The target is archaeal large ribosomal subunit protein uL23: MKRTIILEKVKATEKVVRQIETENVLVFVVDRSISKPEIKKEVENVFDVEVQKVRTHTSKNKKIAYVKLKPEFVAADVATKLGVI

The starting antibody Fv, numbered sequentially along each chain, is: VH: EVQLVQSGAEVKKPGASVKVSCKASGYKYTSRQAHWVRQAPGQGLEWIGGIILYDGSTKYRRKFQGRVTMTADTSTSTVYMELSSLRSEDTAVYYCTRGDLYGPGNGFLYWGQGTLVTVSS VL: DVQVTQSPSSLSASVGDRVTITCRSSQSLLSFLGFNRLSWYLHKPGKAPQLLIYGGSTRASGVPDRFSGSGSGTDFTLTISSLQPEDFATYYCLQHLSYPYTFGQGTKVEIK

Modelled complex:
Amino acid sequence: MKRTIILEKVKATEKVVRQIETENVLVFVVDRSISKPEIKKEVENVFDVEVQKVRTHTSKNKKIAYVKLKPEFVAADVATKLGVI
Amino acid sequence: EVQLVQSGAEVKKPGASVKVSCKASGYKYTSRQAHWVRQAPGQGLEWIGGIILYDGSTKYRRKFQGRVTMTADTSTSTVYMELSSLRSEDTAVYYCTRGDLYGPGNGFLYWGQGTLVTVSS
Amino acid sequence: DVQVTQSPSSLSASVGDRVTITCRSSQSLLSFLGFNRLSWYLHKPGKAPQLLIYGGSTRASGVPDRFSGSGSGTDFTLTISSLQPEDFATYYCLQHLSYPYTFGQGTKVEIK
Repeated sequence: MKRTIILEKVKATEKVVRQIETENVLVFVVDRSISKPEIKKEVENVFDVEVQKVRTHTSKNKKIAYVKLKPEFVAADVATKLGVI
Repeated sequence: EVQLVQSGAEVKKPGASVKVSCKASGYKYTSRQAHWVRQAPGQGLEWIGGIILYDGSTKYRRKFQGRVTMTADTSTSTVYMELSSLRSEDTAVYYCTRGDLYGPGNGFLYWGQGTLVTVSS
Repeated sequence: DVQVTQSPSSLSASVGDRVTITCRSSQSLLSFLGFNRLSWYLHKPGKAPQLLIYGGSTRASGVPDRFSGSGSGTDFTLTISSLQPEDFATYYCLQHLSYPYTFGQGTKVEIK
């Protein structure tokens, strides 16, 4: 599998849960080759949300994407639907 | 509970236009996308196009490009599909459909009741 | 354009039978976030289509356990473990990874 979603497979730590609730942010691990616009487009399409901003950080050949949703959308509800919180 | 209610059946002549409405109720938040699907007699389901409610942008199947216009009125939670230059092969039941909010890998969960459009000379 | 092809186009079965329907896509439907953009629908004349399975394998709310989906990427299967009288219908797969979204041609399940 060339691409992985962390949020689905990781039991949320207290820190990640707080980021979801206070910052309205979802966290994904993606392949380094995936661009911010591609991440935005896929998250919007998969979860039927609007993305405000994508920030990325590369670590160990993986890209960590921090995806902030527009205020009309609730990242905590997405995380609940995914079963990670 | 989410409901999609469509406007009533239409009988049209070739060359005319039809505008079908689809009003949504029961959503906690505004859903992002709405789609239109049709089924002609004896045929399978055919996706026509979709609209992103946030900015009004649309995507249409190529065969409908130039004849279809999808619009939304977010104040009334209503989306519209207008199909022009009608032909007999446009006789079909037209459905509006939307996915569930926040669903990963979301399919078309909610469907309108369907609107029969009959095009006859 | 992504094409999806169902097999068989039709089948005859009896109540209680196990039924399998396949859907093959011309391109992988696995998104880079790891979600299969393939869903299954049941459609009866005079009624709106009903979502059965999304994400290739997840049952929609309210769908009986006898319906299951499997597969990933290009090859997907819908299984009805024990066919009931209400299951005689036409079944469609839909790819919704990339525009234009495309339905399979349908599989009609008829009473033997």

Every structure and outcome here is computed, and none comes from a binding measurement.

## Mutant 1

Heavy T30 grazes target F73, while light F35 rests on target I5, V46, F47 and L82. What is the predicted outcome of heavy T30L/light F35N?

A large reduction, so the starting design remains the incumbent, the best so far. No reliable pose emerges. Asparagine probably suits this hydrophobic patch poorly, though either replacement could be responsible.

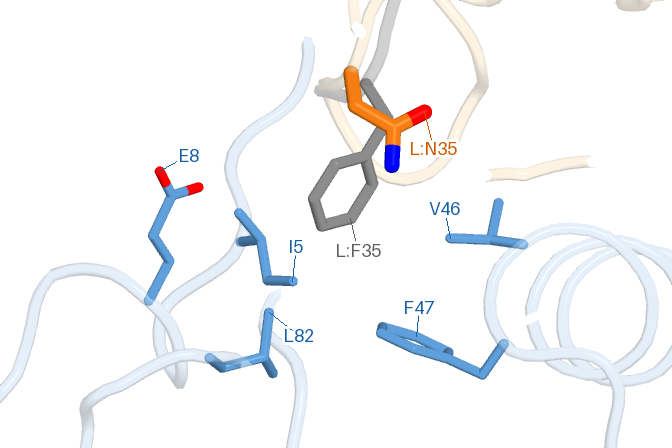
Light F35N is overlaid on the incumbent's pose, with the old side chain gray, the new one orange, and target I5, V46, F47 and L82 blue. Here and below, any dashes link polar atoms that lie close in one sampled model; some don't hold up in repeat predictions, and the text doesn't count them.

## Mutant 2

Heavy D100 salt-bridges target K81, light S31 hydrogen-bonds to target E42, and light L33 contacts target F28, E42 and V43. Is heavy D100E/light S31N/light L33F favourable?

No, it is predicted to be strongly unfavourable, with no dependable pose. All three side chains grow, which may crowd the interface.

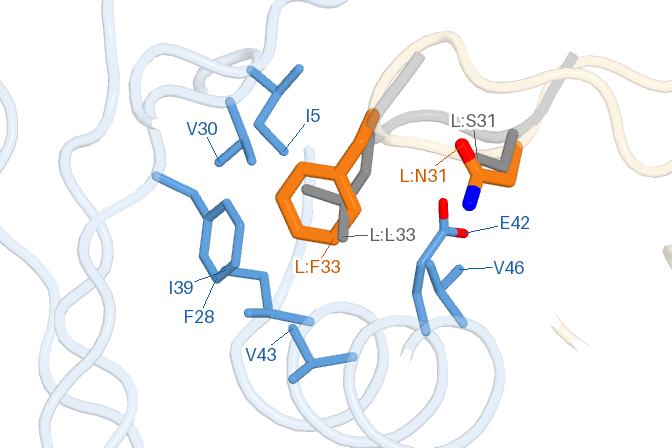
Light S31N/L33F is overlaid near target F28, E42 and V43.

## Mutant 3

Heavy Y102 lies against target V49, F73, D77 and V78, and heavy G105 skims target V46. Light F32 contacts target R3, V30, I34, E38, I39 and E42. Is heavy Y102F/heavy G105W/light F32E stronger or weaker than the incumbent?

Much weaker, by prediction. Its placement is uncertain, and added bulk or charge could be to blame.

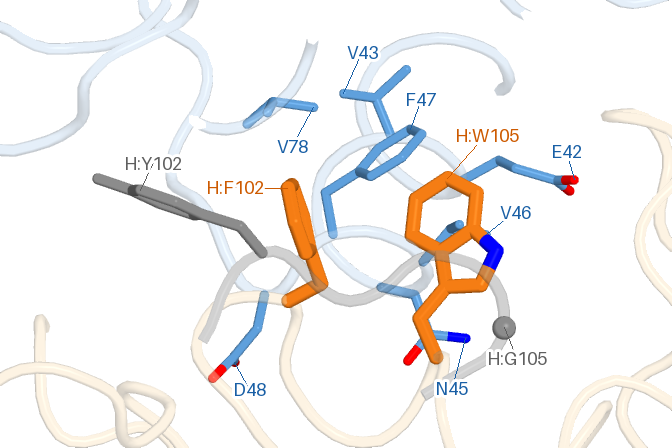
Heavy Y102F/G105W is overlaid near target V46, F47 and V78.

## Mutant 4

Light F32 touches both hydrophobic and acidic target residues. Is binding up, down or flat after light F32D alone?

Predicted binding is far down, with no trustworthy pose. Aspartate probably sacrifices nonpolar packing while repelling target E38 and E42.

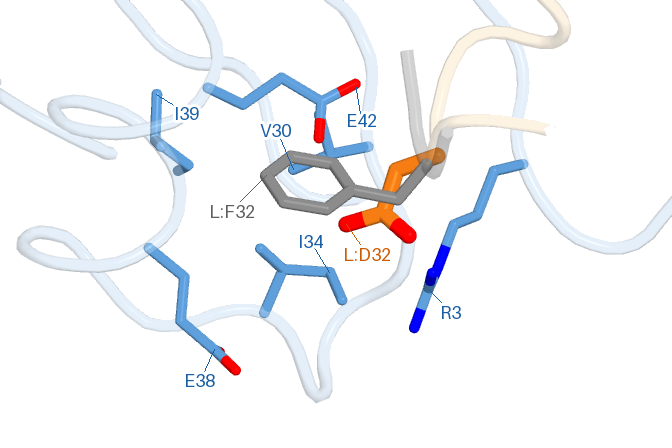
Light F32D is overlaid near target V30, I34, E38, I39 and E42.

## Mutant 5

Heavy G105 only brushes target V46. What is the outcome of heavy G105V?

A large predicted reduction, leaving the complex unresolved. The loop may need glycine's small size or backbone freedom, which would also fit the earlier mutant with tryptophan here.

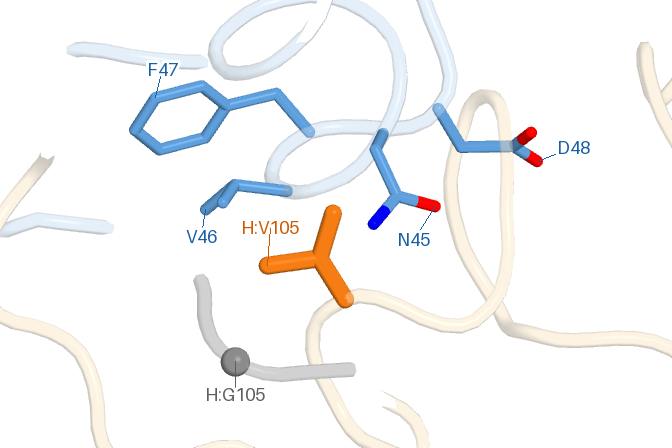
Heavy G105V is overlaid near target N45, V46 and F47.

## Mutant 6

Heavy P104 sits against target F47 and L82, while light L97 has no consistent partner. Is heavy P104M/light L97S favourable?

No, it is computed to be unfavourable, and its contacts are uncertain. Proline's rigidity may help shape the loop, but its effect is not isolated.

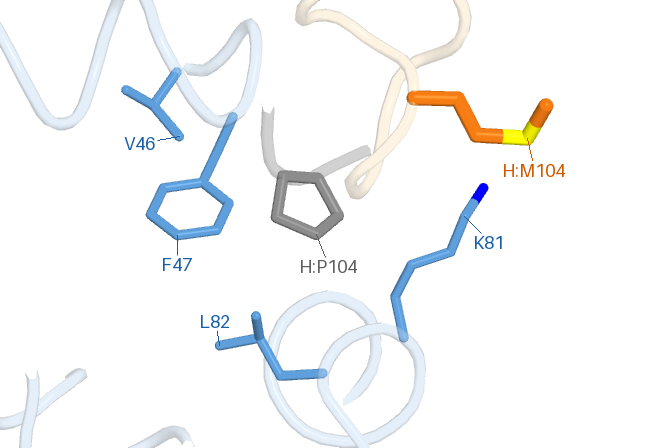
Heavy P104M is overlaid near target F47, K81 and L82.

## Mutant 7

Light F32 occupies the patch around target I34. Light R37 touches target V46 and hydrogen-bonds to the target N45 backbone. Is light F32I/R37M stronger or weaker?

Stronger in the prediction, and it becomes the incumbent. Light I32 contacts target I5, I34 and E42, keeping the backbone hydrogen bond to E42 and adding one to I5. Light M37 retains target V46, which light L33 now also touches, while light F35 loses target I5. Aliphatic side chains may fit this surface better, though neither replacement earns separate credit.

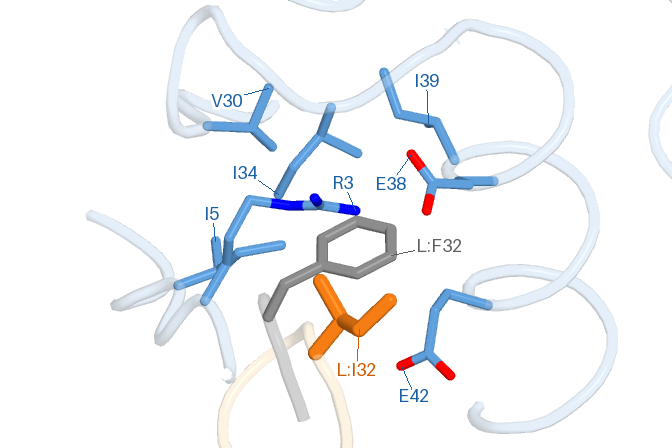
Light F32I is shown with target I5, I34 and E42.

## Mutant 8

Heavy R32 salt-bridges target E44 and E50, heavy N106 lacks a steady contact, and light L33 meets target E42, V43 and V46. Up, down or flat after heavy R32N/heavy N106M/light L33E?

Sharply down, as modelled, without a credible pose. Removing a positive charge and adding a negative one probably both suit this acidic surface badly.

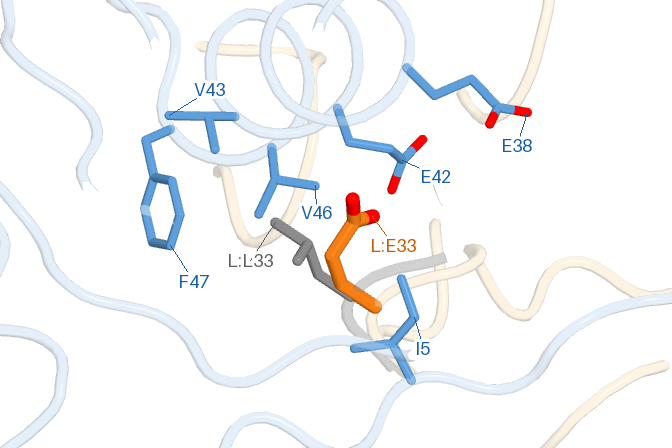
Light L33E is overlaid near target E42, V43 and V46.

## Mutant 9

Besides forming its salt bridges, heavy R32 hydrogen-bonds with target D48 and V49. What is the outcome of heavy R32Y alone?

A large reduction in predicted binding, with no settled pose. The likely reason is that tyrosine cannot replace arginine's charge pairing.

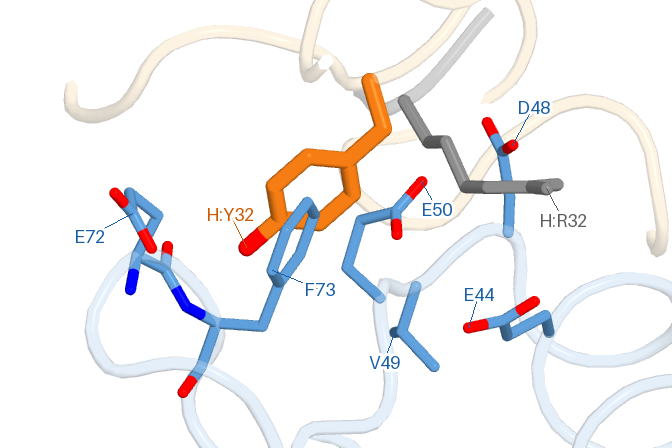
Heavy R32Y is overlaid near target E44, D48 and E50.

## Mutant 10

Light G34 grazes target I5, and light F35 covers target V46 and L82. Is light G34A/F35W favourable?

No, the prediction is highly unfavourable and gives no firm placement. Alanine may strain the turn, or tryptophan may overfill the patch.

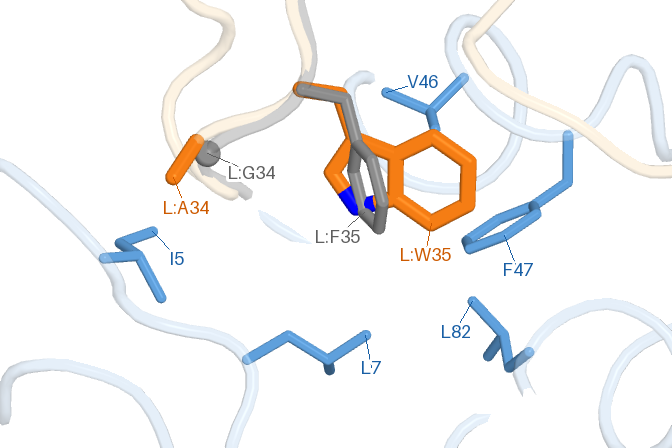
Light G34A/F35W is overlaid near target I5, V46 and L82.

## Mutant 11

Heavy Y54 contacts target E50 and hydrogen-bonds to target K70. Heavy G103 skims target V46, F47 and K81, and light S31 hydrogen-bonds to target E42. Is heavy Y54E/heavy G103V/light S31Y stronger or weaker?

Much weaker, as computed, with its pose undetermined. Repulsion from target E50 and crowding at the small residues are both plausible.

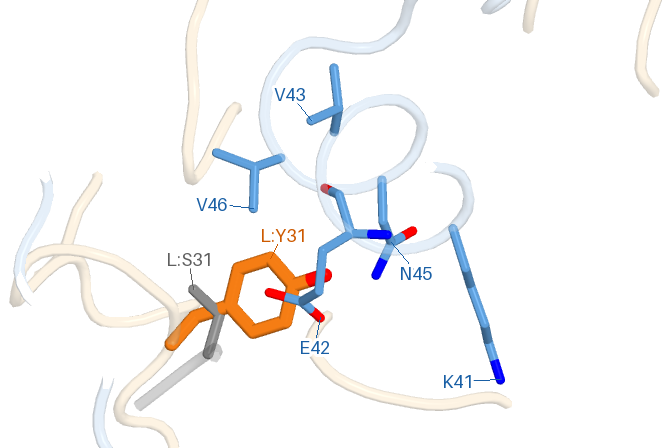
Light S31Y is overlaid near target E42 and N45.

## Mutant 12

Heavy Y29 leans on target V74. Up, down or flat after heavy Y29S?

Flat, by prediction, so the incumbent stays. Serine makes no lasting contact, while heavy Q33 gains a backbone hydrogen bond to target D48. The ring appears dispensable in this design.

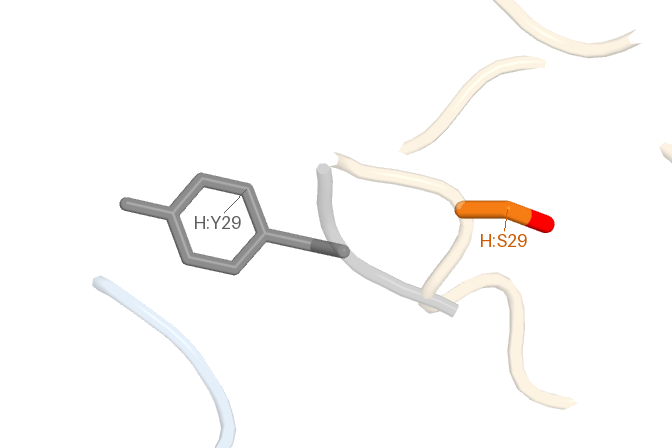
Heavy Y29S is shown with the incumbent overlaid on the new pose and no target residue near enough to draw.

## Mutant 13

Light L97 now just reaches target N45. What is the outcome of light L97Y?

No meaningful predicted shift, and leucine is kept. Tyrosine finds no stable partner, although heavy R32 gains packing on target E44 and heavy Y102 a backbone hydrogen bond with target F47. The replaced side chain probably contributes little.

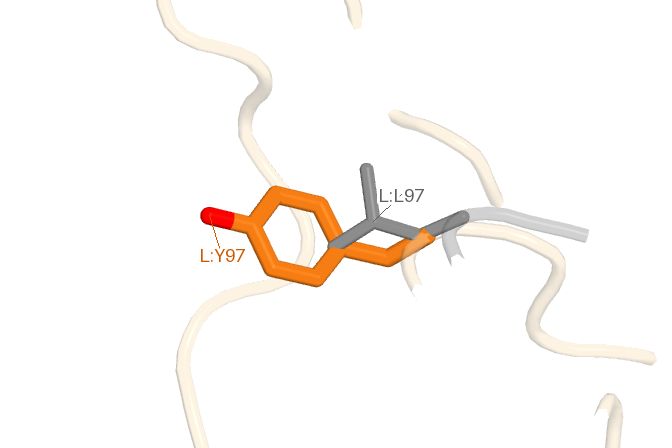
Light L97Y is shown with no target residue close enough to draw.

## Mutant 14

Light S31 hydrogen-bonds to target E42, and light I32 touches target I5, I34 and E42. Is light S31F/I32L favourable?

No, it is modelled as very unfavourable, with no reliable arrangement. Every mutant enlarging light S31 fares badly, suggesting limited room, but each carries other replacements too.

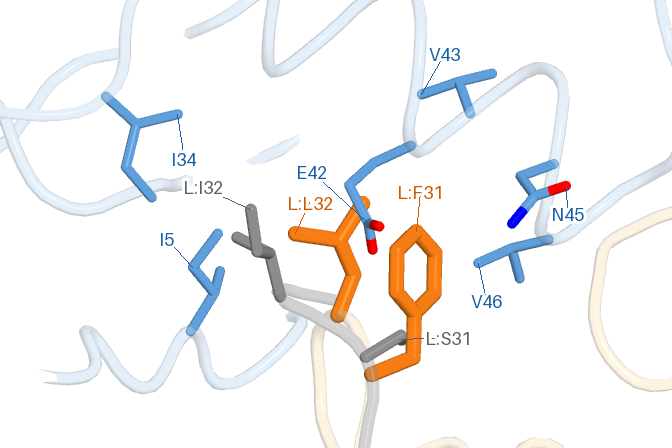
Light S31F/I32L is overlaid near target I5, I34 and E42.

## Mutant 15

Heavy Q33 brushes target D48, and heavy G103 skims target V46, F47 and K81. Heavy Y102 contacts target V49, F73, D77 and V78 and hydrogen-bonds to the target V74 backbone. Is heavy Q33G/Y102G/G103S stronger or weaker?

Stronger, as predicted, and all three replacements join the incumbent. Heavy G33 and G102 form backbone hydrogen bonds with target D48 and F47 respectively, while heavy S103 still touches only lightly. Heavy R32 gains backbone pairing with target D48, and heavy L101 reaches target F73. Shedding bulk may let the backbones approach more closely, though individual contributions are unknown.

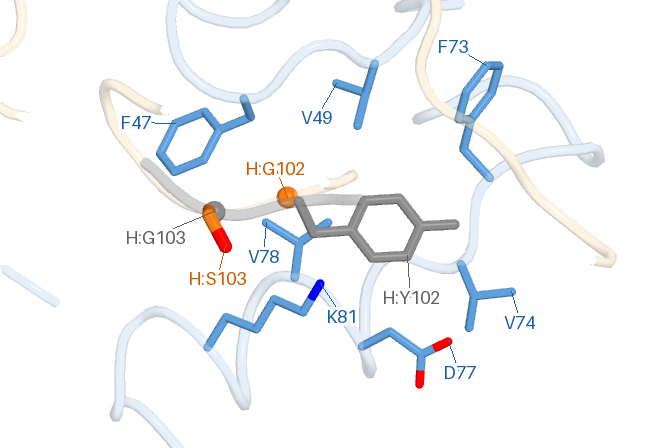
Heavy Y102G/G103S is shown with target F47, F73, D77 and K81.

## Mutant 16

Heavy L101 touches target F73, and its backbone hydrogen-bonds to target K81. Up, down or flat after heavy L101P?

Predicted binding is up, and proline is carried forward. The contacts are unchanged and do not explain the gain. Proline may stiffen the loop in a suitable shape.

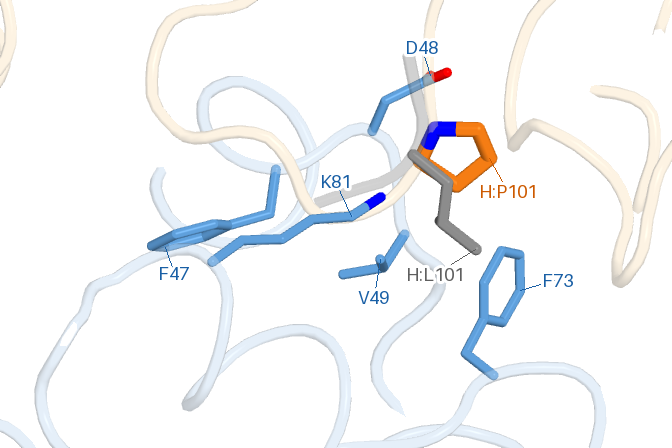
Heavy L101P is shown with target F73 and K81.

## Mutant 17

Heavy T30 contacts target F73, heavy R32 salt-bridges target E44 and E50, and light I32 meets target I34 and E42. What is the outcome of heavy T30F/heavy R32K/light I32W?

A predicted reduction, so the incumbent stands. Heavy F30 adds target E72 and light W32 adds target M1, but heavy K32 loses the salt bridges and the hydrogen bonds to target D48. Those losses may outweigh the extra packing.

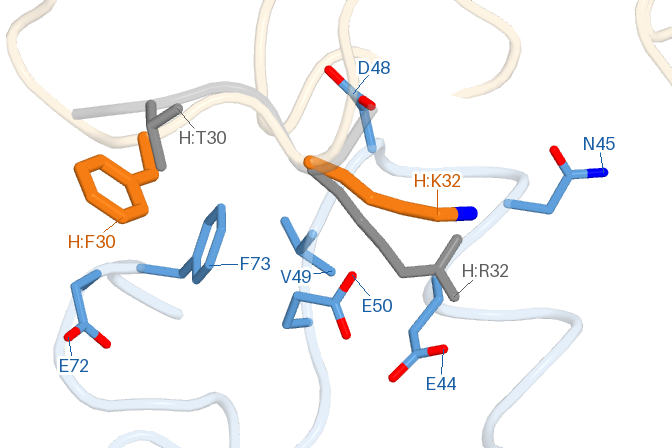
Heavy T30F/R32K is shown with target E44, E50, E72 and F73.

## What the predictions favour

The best design carries heavy Q33G/L101P/Y102G/G103S and light F32I/R37M: VH: EVQLVQSGAEVKKPGASVKVSCKASGYKYTSRGAHWVRQAPGQGLEWIGGIILYDGSTKYRRKFQGRVTMTADTSTSTVYMELSSLRSEDTAVYYCTRGDPGSPGNGFLYWGQGTLVTVSS VL: DVQVTQSPSSLSASVGDRVTITCRSSQSLLSILGFNMLSWYLHKPGKAPQLLIYGGSTRASGVPDRFSGSGSGTDFTLTISSLQPEDFATYYCLQHLSYPYTFGQGTKVEIK

It is predicted to bind far better than the start, with moderate confidence in its interface.

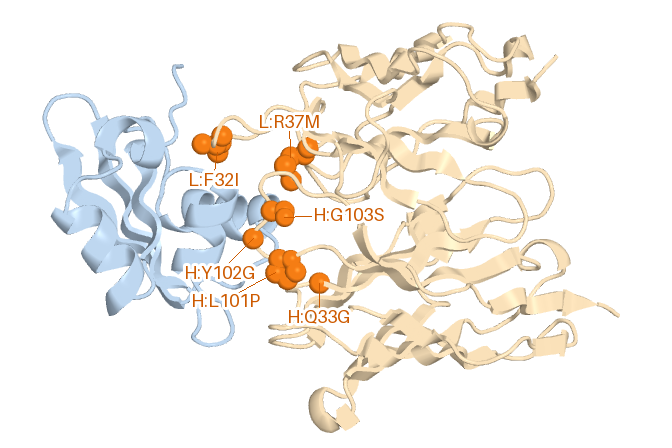
The final complex shows the target in pale blue, the binder in pale orange and the replaced side chains as orange spheres.

On the heavy chain, the predictions favour arginine at 32 for target E44 and E50. The modelled interface also keeps heavy Y54 against target K70 and heavy D100 paired with target K81. Glycines at heavy 33, 102 and 105 bond through their backbones to target D48, F47 and V46. Heavy P101 packs against target F73, and heavy P104 against target F47 and L82.

On the light chain, they favour moderately sized hydrophobic residues, with I32, L33, F35 and M37 covering the surface around target I34, V43, V46 and L82.

The clearest things to avoid are an acidic residue at light 32, losing arginine at heavy 32 and adding bulk at heavy 105. Combined replacements also argue, less firmly, against enlarging light S31 or disturbing light L33, G34 and F35.